Side-chain changes in a minibinder against a DUF3577 domain-containing protein

Target, a DUF3577 domain-containing protein from Enterobacterales: MSANNNNQAQNNSQTGKSEYFNLLINGLGYVSNIRHVTGTSGQFLSCVINALSGPADKANYVRFDVTVAGKEATDLIARCQKASDEDQKVLIGFTLSNLSAEIFTLKSGDHAGEQRVSQKARLIKVDWIKIGQEQVYKAEKSDSVPPQNNGTAAAKSYANNSF

Starting binder, 86 residues: QYYYYYYSYYYFLDYLLYLYVKFSDILYYYEKNDDDDDDDDKIDELEELIKETKDLREELQDSGSINERAVRAMYRFRRRLRDFLQ

In the starting model, binder helix 2 lies across the target's strands. Binder Leu17, Tyr18, Tyr20 and Val21 cover a patch around target Tyr30 and Tyr61, while binder Asp25 and Tyr28 meet a polar region containing target Asn50, Arg63 and Asp65. The end of the helix reaches target Phe104, Leu106 and the loop from Lys107 to Asp110, and helices 3 and 4 touch loops at the rim. All structures and binding effects described here are computed, and however reasonable they seem, none has been measured.

(1) V21I, in helix 2, ranks worse than the starting design, which remains the current lead. Binder Val21 nestles among target Tyr30, Asn50 and Tyr61. Isoleucine adds only a methylene group, but the variant cannot be placed reliably on the target, so the contacts offer no explanation.

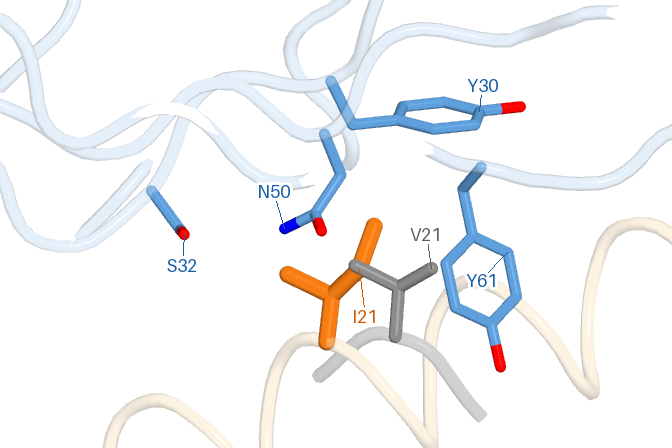
V21I beside target Tyr30, Asn50 and Tyr61, with the old side chain in gray, the new one in orange and target residues in blue. In every panel, a dashed line is a polar contact in that particular model; some don't hold up in repeat predictions, and the text doesn't count them.

(2) The helix 2 change Y20F is predicted to be harmful. Binder Tyr20 rests against target Tyr61, and phenylalanine keeps the ring while dropping the hydroxyl. The binding mode becomes uncertain, suggesting that the hydroxyl matters, although no hydrogen bond to the target accounts for this.

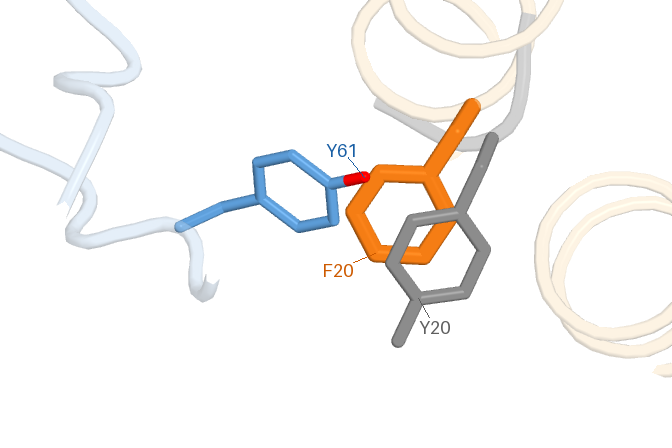
Y20F beside target Tyr61.

(3) Together, Y18L in helix 2 and Q61M in helix 3 rank worse. Binder Tyr18 lies against target Tyr30 and Lys89 and hydrogen-bonds to the backbone of target Gln88, while binder Gln61 bonds to the backbone of target Asp57. Neither replacement can donate a side-chain hydrogen bond, and no dependable complex emerges. Either change could be responsible.

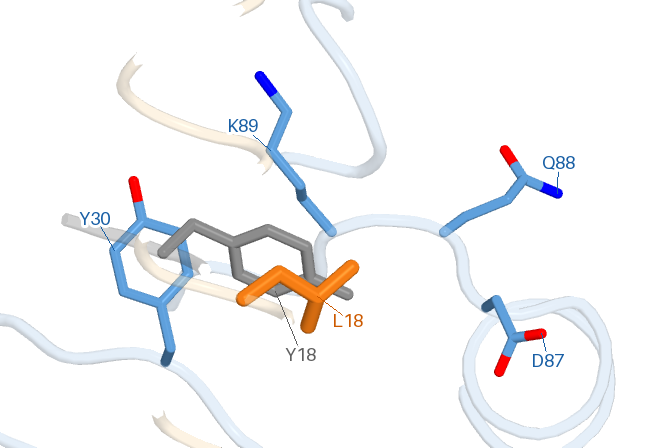
Y18L with target Tyr30, Asp87, Gln88 and Lys89.

(4) E31Y, near the end of helix 2, ranks worse. Binder Glu31 touches target Leu106, and its backbone hydrogen-bonds to that of target Lys107 and Ser108. Tyrosine could in principle keep these bonds, but the variant has no well-defined placement. The bulky ring may disturb the close approach of the main chains.

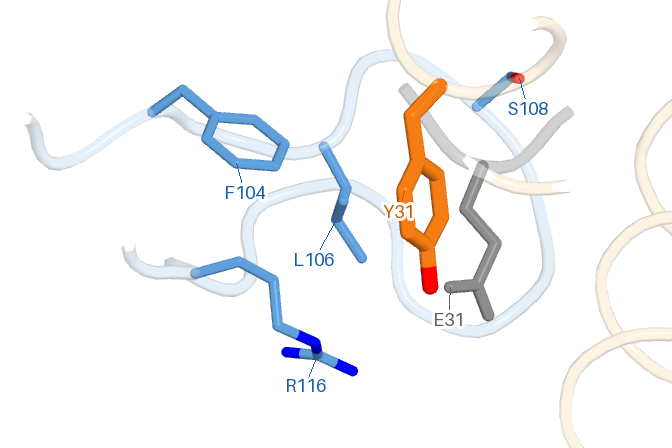
E31Y with target Phe104, Leu106, Ser108 and Arg116.

(5) Y30H, in helix 2, ranks better and becomes the current lead. Binder His30 keeps the backbone hydrogen bond to target Ser108. Elsewhere, binder Lys32 gains a salt bridge with target Asp65, while binder Ser24 loses its bond to target Tyr61 and binder Ile43 its contact with target Ser108. The smaller ring may let the helix end settle differently, though its own contacts do not explain the gain.

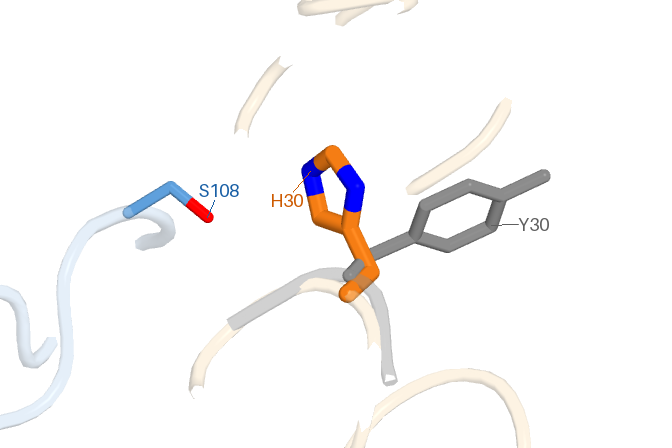
Y30H beside target Ser108.

(6) D25N, in helix 2, is predicted to be helpful and is carried forward. Binder Asp25 hydrogen-bonds to target Ser32 and Asn50 and forms a salt bridge with target Arg63. Asparagine hydrogen-bonds to the same partners and also contacts target Val48. A neutral amide, able both to donate and to accept, may suit this partly nonpolar spot better than a charge. Binder Asp14 and Lys22 also gain contacts, while binder Leu85 leaves target Asp87.

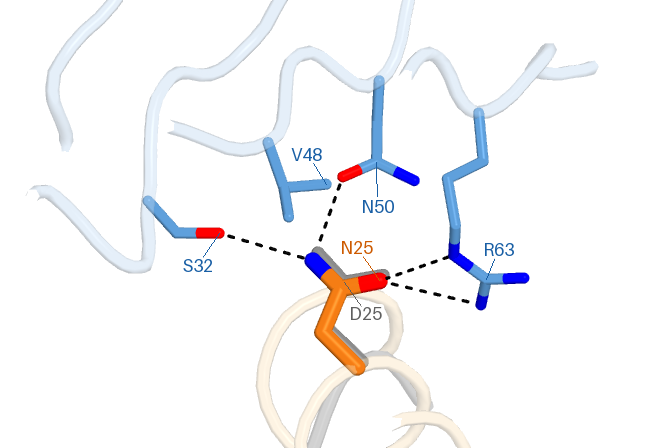
D25N among target Ser32, Val48, Asn50 and Arg63.

(7) With L17S and V21S, both in helix 2, the variant ranks far worse. Binder Leu17 and Val21 both cover target Tyr30, and the valine also meets target Asn50 and Tyr61. Small polar serines probably strip this aromatic patch of its hydrophobic partners, and the model finds no convincing fit.

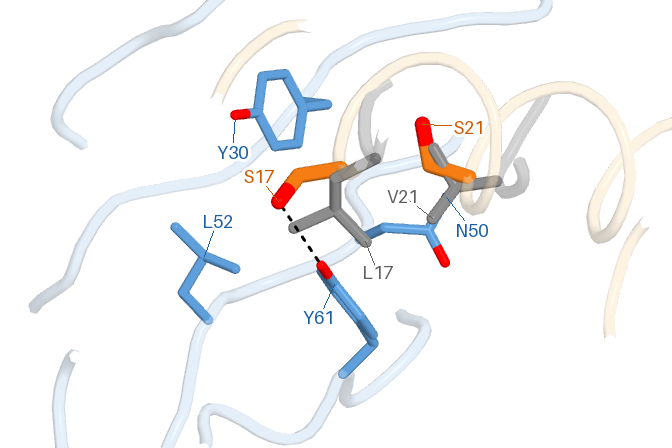
L17S and V21S with target Tyr30, Asn50, Leu52 and Tyr61.

(8) K32N, at the end of helix 2, is predicted to be very harmful. Binder Lys32 pairs with target Asp65 and leans on target Phe104, despite the nearby positive charge of target Lys120. Asparagine is shorter and neutral, so it plausibly serves neither partner, although the variant's position is too uncertain to confirm this.

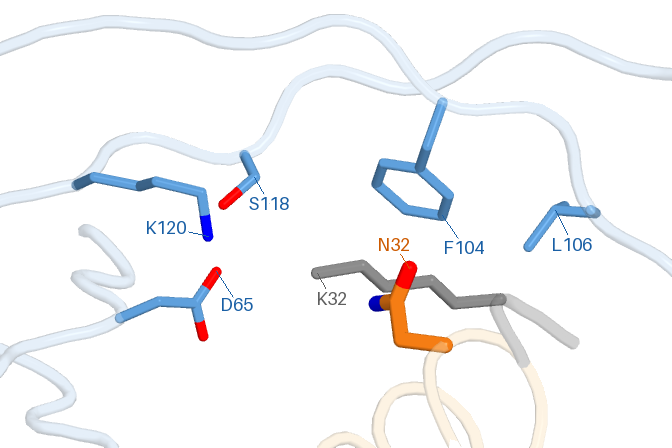
K32N with target Asp65, Phe104 and Lys120.

(9) The combination of V21I, Q61Y and R82K, in helices 2, 3 and 4 respectively, ranks better and becomes the current lead. Binder Ile21 keeps the valine's partners. Binder Tyr61 trades a hydrogen bond to the target backbone for packing against target Ala56 and Asp57, and binder Lys82 has no lasting contact where arginine grazed target Asp87. Binder Leu17 gains target Leu52 and Ala59, and binder Tyr29 bonds to target Asp65, while binder Asp14 and Tyr15 lose contacts. Since V21I alone ranks worse in the starting design, the surrounding sequence seems to matter, and no single change can be credited.

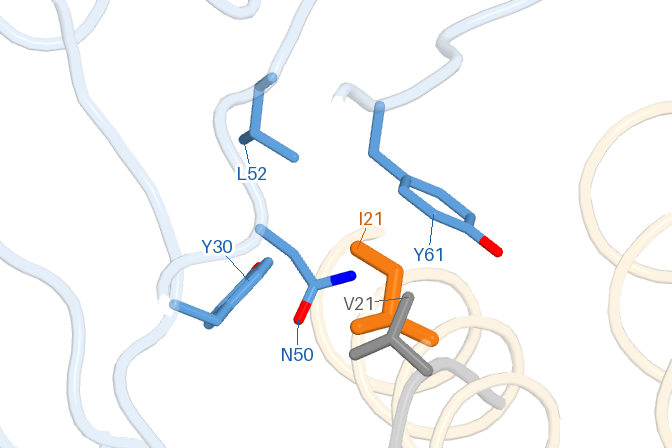
V21I with target Tyr30, Asn50, Leu52 and Tyr61.

(10) D44K, in helix 3, ranks far worse. Binder Asp44 lies near the like charge of target Asp110, so a reversal might seem favorable, yet the variant has no reliable docking position. The interface contacts do not explain this. One possibility is that aspartate helps stabilize the start of its own helix.

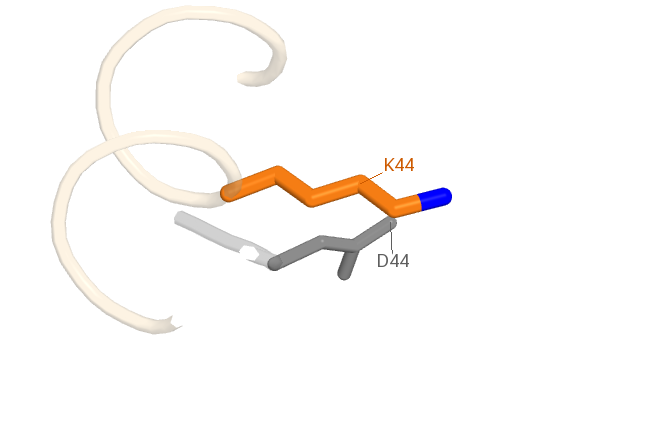
D44K, with no target residue near enough to be drawn.

(11) Pairing K32R in helix 2 with R57M in helix 3 is predicted to be strongly harmful. Binder Arg32 keeps target Asp65 and Phe104 and adds a salt bridge with target Glu102, but approaches target Lys120. Binder Met57 loses the arginine's hydrogen bond to the backbone of target Ala56, and binder Leu17 and Tyr61 part from target Ala59 and Ala56, respectively. Loosening along that target loop may outweigh the added salt bridge.

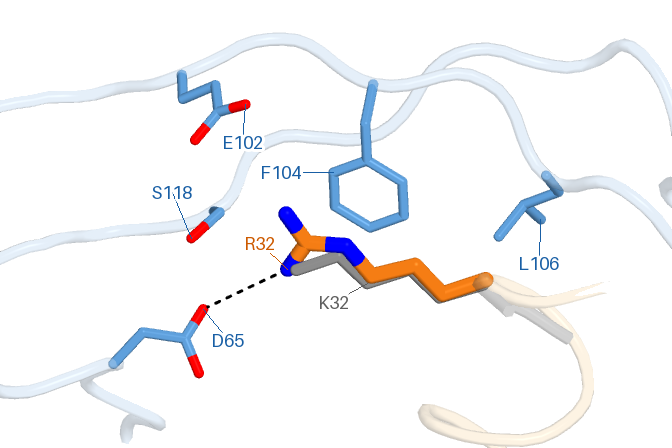
K32R with target Asp65, Glu102 and Phe104.

(12) E31H in helix 2, with D34L in the following loop, ranks far worse. Binder His31 only brushes target Leu106, and the backbone bonds to target Lys107 and Ser108 disappear. Binder position 34 stays marginal with either side chain. The lost backbone pairing is a likely cause, although binder Asp62 also moves near the like charge of target Asp57.

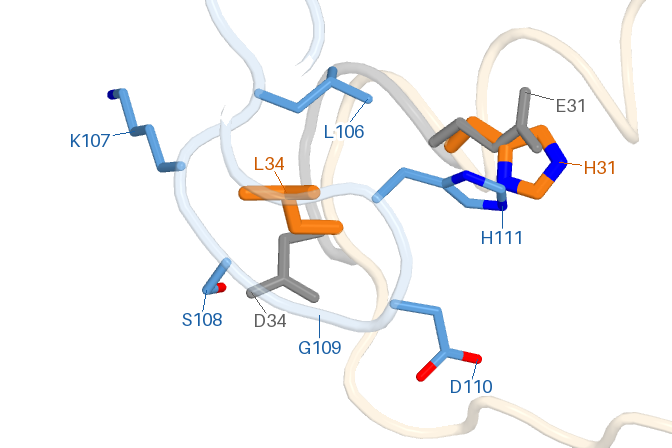
E31H and D34L beside the target segment from Leu106 to His111.

(13) The helix 2 changes L17M and K32E are predicted to be very harmful. Binder Leu17 contacts target Tyr30, Leu52 and Ala59, and binder Lys32 contacts target Asp65 and Phe104. The new complex is poorly defined. Glutamate would be expected to repel target Asp65, but the more flexible methionine may also contribute.

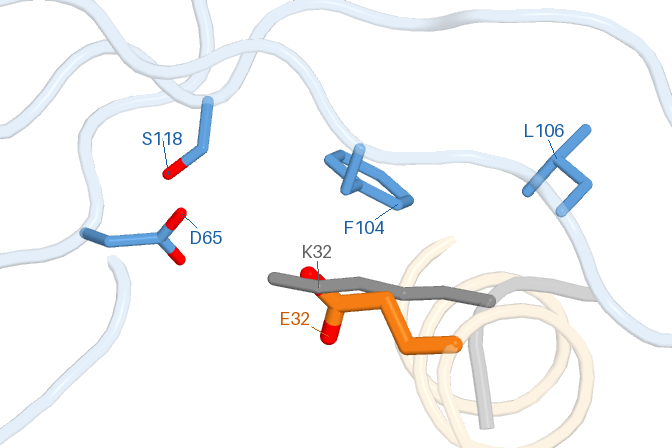
K32E with target Asp65, Phe104, Leu106 and Ser118.

(14) A variant carrying I21V, S24P and E31D, all in helix 2, ranks far worse. Binder Ile21 and Ser24 both touch target Tyr61, and binder Glu31 pairs with the target loop backbone. No trustworthy arrangement is found. Proline lacks the amide hydrogen a helix needs, and aspartate favors helices less than glutamate, so distortion of the binding helix is plausible.

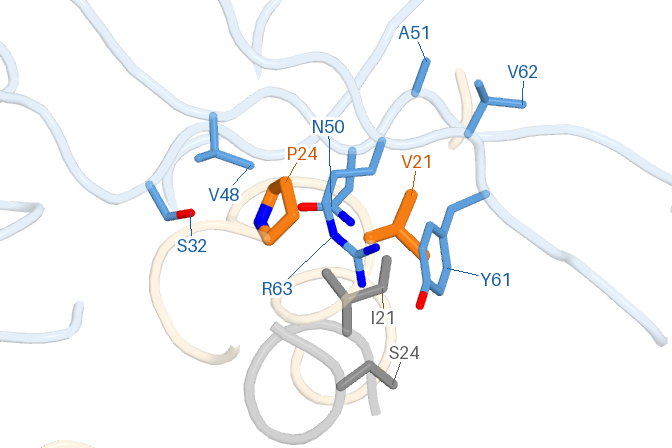
I21V and S24P, laid onto the earlier design's pose, with target Asn50, Tyr61 and Arg63.

(15) Y18L in helix 2 and E58Q in helix 3 together rank far worse. Binder Tyr18 lies against target Tyr30 and Lys89 and here bonds to the backbone of target Asp87, whereas binder Glu58 only skims target Asp57 and Lys58. Placement is unresolved, as in variant 3. The shared loss of tyrosine is the likelier cause, though neither variant isolates it.

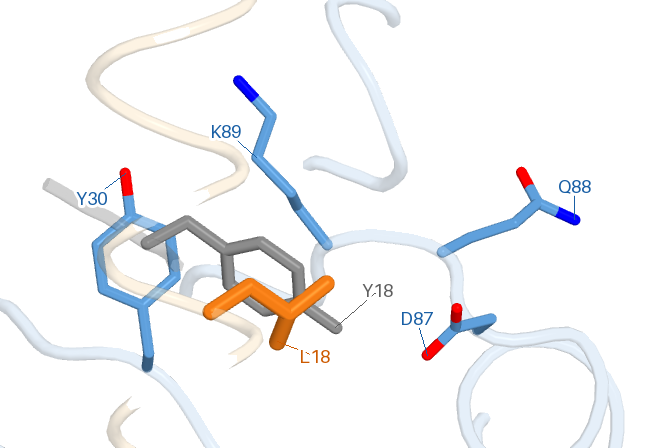
Y18L with target Tyr30, Asp87, Gln88 and Lys89.

(16) Y10H with E31F, both in helix 2, is predicted to be harmful. Binder position 10 has no persistent target contact before or after. Binder Phe31 sits against target Leu106 and His111, but the backbone bonds from binder positions 30 and 31 to the target loop are lost. The new packing apparently fails to compensate, even with added hydrogen bonds from binder Ser24 and Lys32 to target Tyr61 and Ser118, respectively.

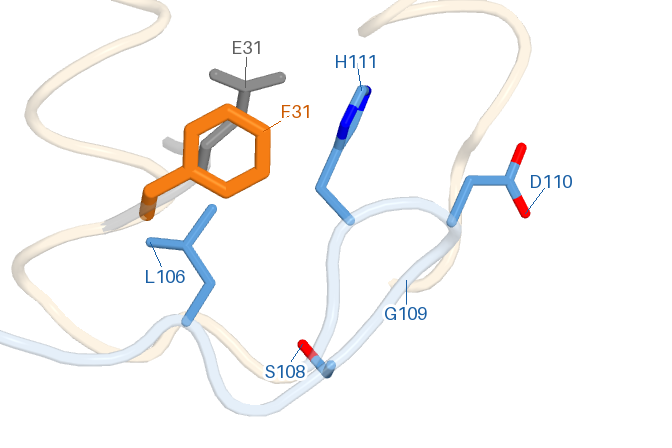
E31F with target Leu106, Ser108 and His111.

(17) Y29R in helix 2, combined with R57Y in helix 3, ranks far worse. Binder Tyr29 contacts target Val48 and Arg63 and bonds to target Asp65, while binder Arg57 bonds to the backbone of target Ala56. The variant cannot be positioned with confidence. The new arginine may be repelled by target Arg63, and the loss of binder Arg57, shared with variant 11, may also count.

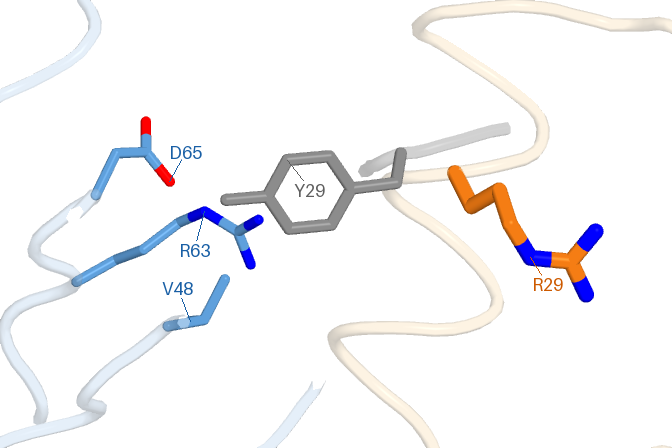
Y29R with target Val48, Arg63 and Asp65.

(18) Y29D in helix 2, combined with D34G in the following loop, ranks better, and both changes are kept. Binder Asp29 replaces the tyrosine's contacts with a salt bridge to target Arg63, while binder Gly34 stays at the fringe of target Lys107 and Ser108. Binder Glu31 regains target Leu106, and binder Lys32 loses its salt bridge with target Asp65. The new charge pairing, a more flexible loop, or both could explain the gain.

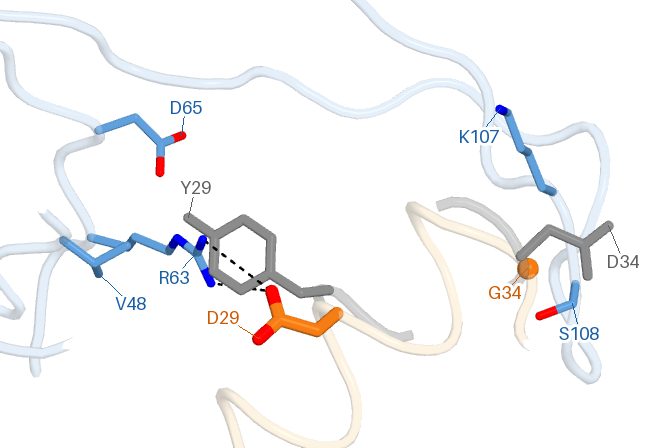
Y29D and D34G with target Arg63, Asp65, Lys107 and Ser108.

Variant 18 is the best design overall. It carries V21I, D25N, Y29D, Y30H, D34G, Q61Y and R82K, ranks far better than the start, and has a confidently predicted interface.

Final binder: QYYYYYYSYYYFLDYLLYLYIKFSNILYDHEKNGDDDDDDDKIDELEELIKETKDLREELYDSGSINERAVRAMYRFRRRLKDFLQ

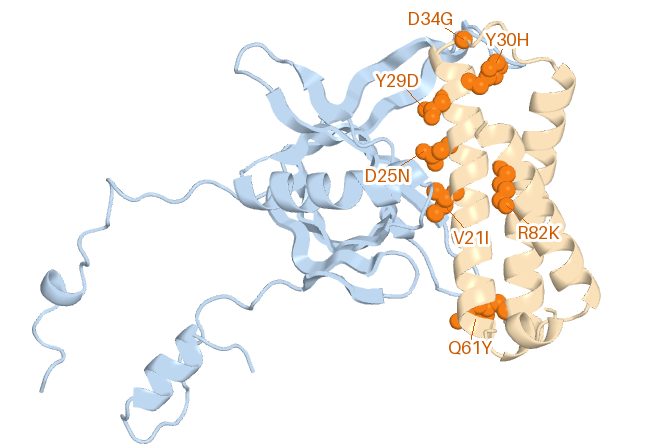
The final complex, with the target in pale blue, the binder in pale orange and side chains that differ from the start as orange spheres.

Against this target, the predictions favor an unbroken helix with a hydrophobic stretch followed by a polar one. Binder Leu17, Tyr18, Tyr20 and Ile21 cover the patch around target Tyr30 and Tyr61, with aliphatic side chains favored at 17 and 21 and tyrosines at 18 and 20. Around target Arg63, the binder does best with a neutral amide at 25 and, in company with Gly34, an acid at 29, while the unvaried Tyr28 supplies packing. At the helix end, binder His30 and Glu31 hold the target loop through backbone hydrogen bonds, and lysine is preferred at 32, against target Phe104. Binder Arg57, Glu58 and Tyr61 add polar and aromatic contacts along target Ala56 to Lys58.

The predictions disfavor binder Phe20, Tyr31, Asn32 and Lys44, each tried alone. Combined changes also argue, less directly, against serines on the hydrophobic face, proline within the helix, other rings at 31, an acid at 32, and replacing binder Tyr18 or Arg57. Added side-chain contacts do not appear to make up for lost hydrogen bonds to the target's backbone.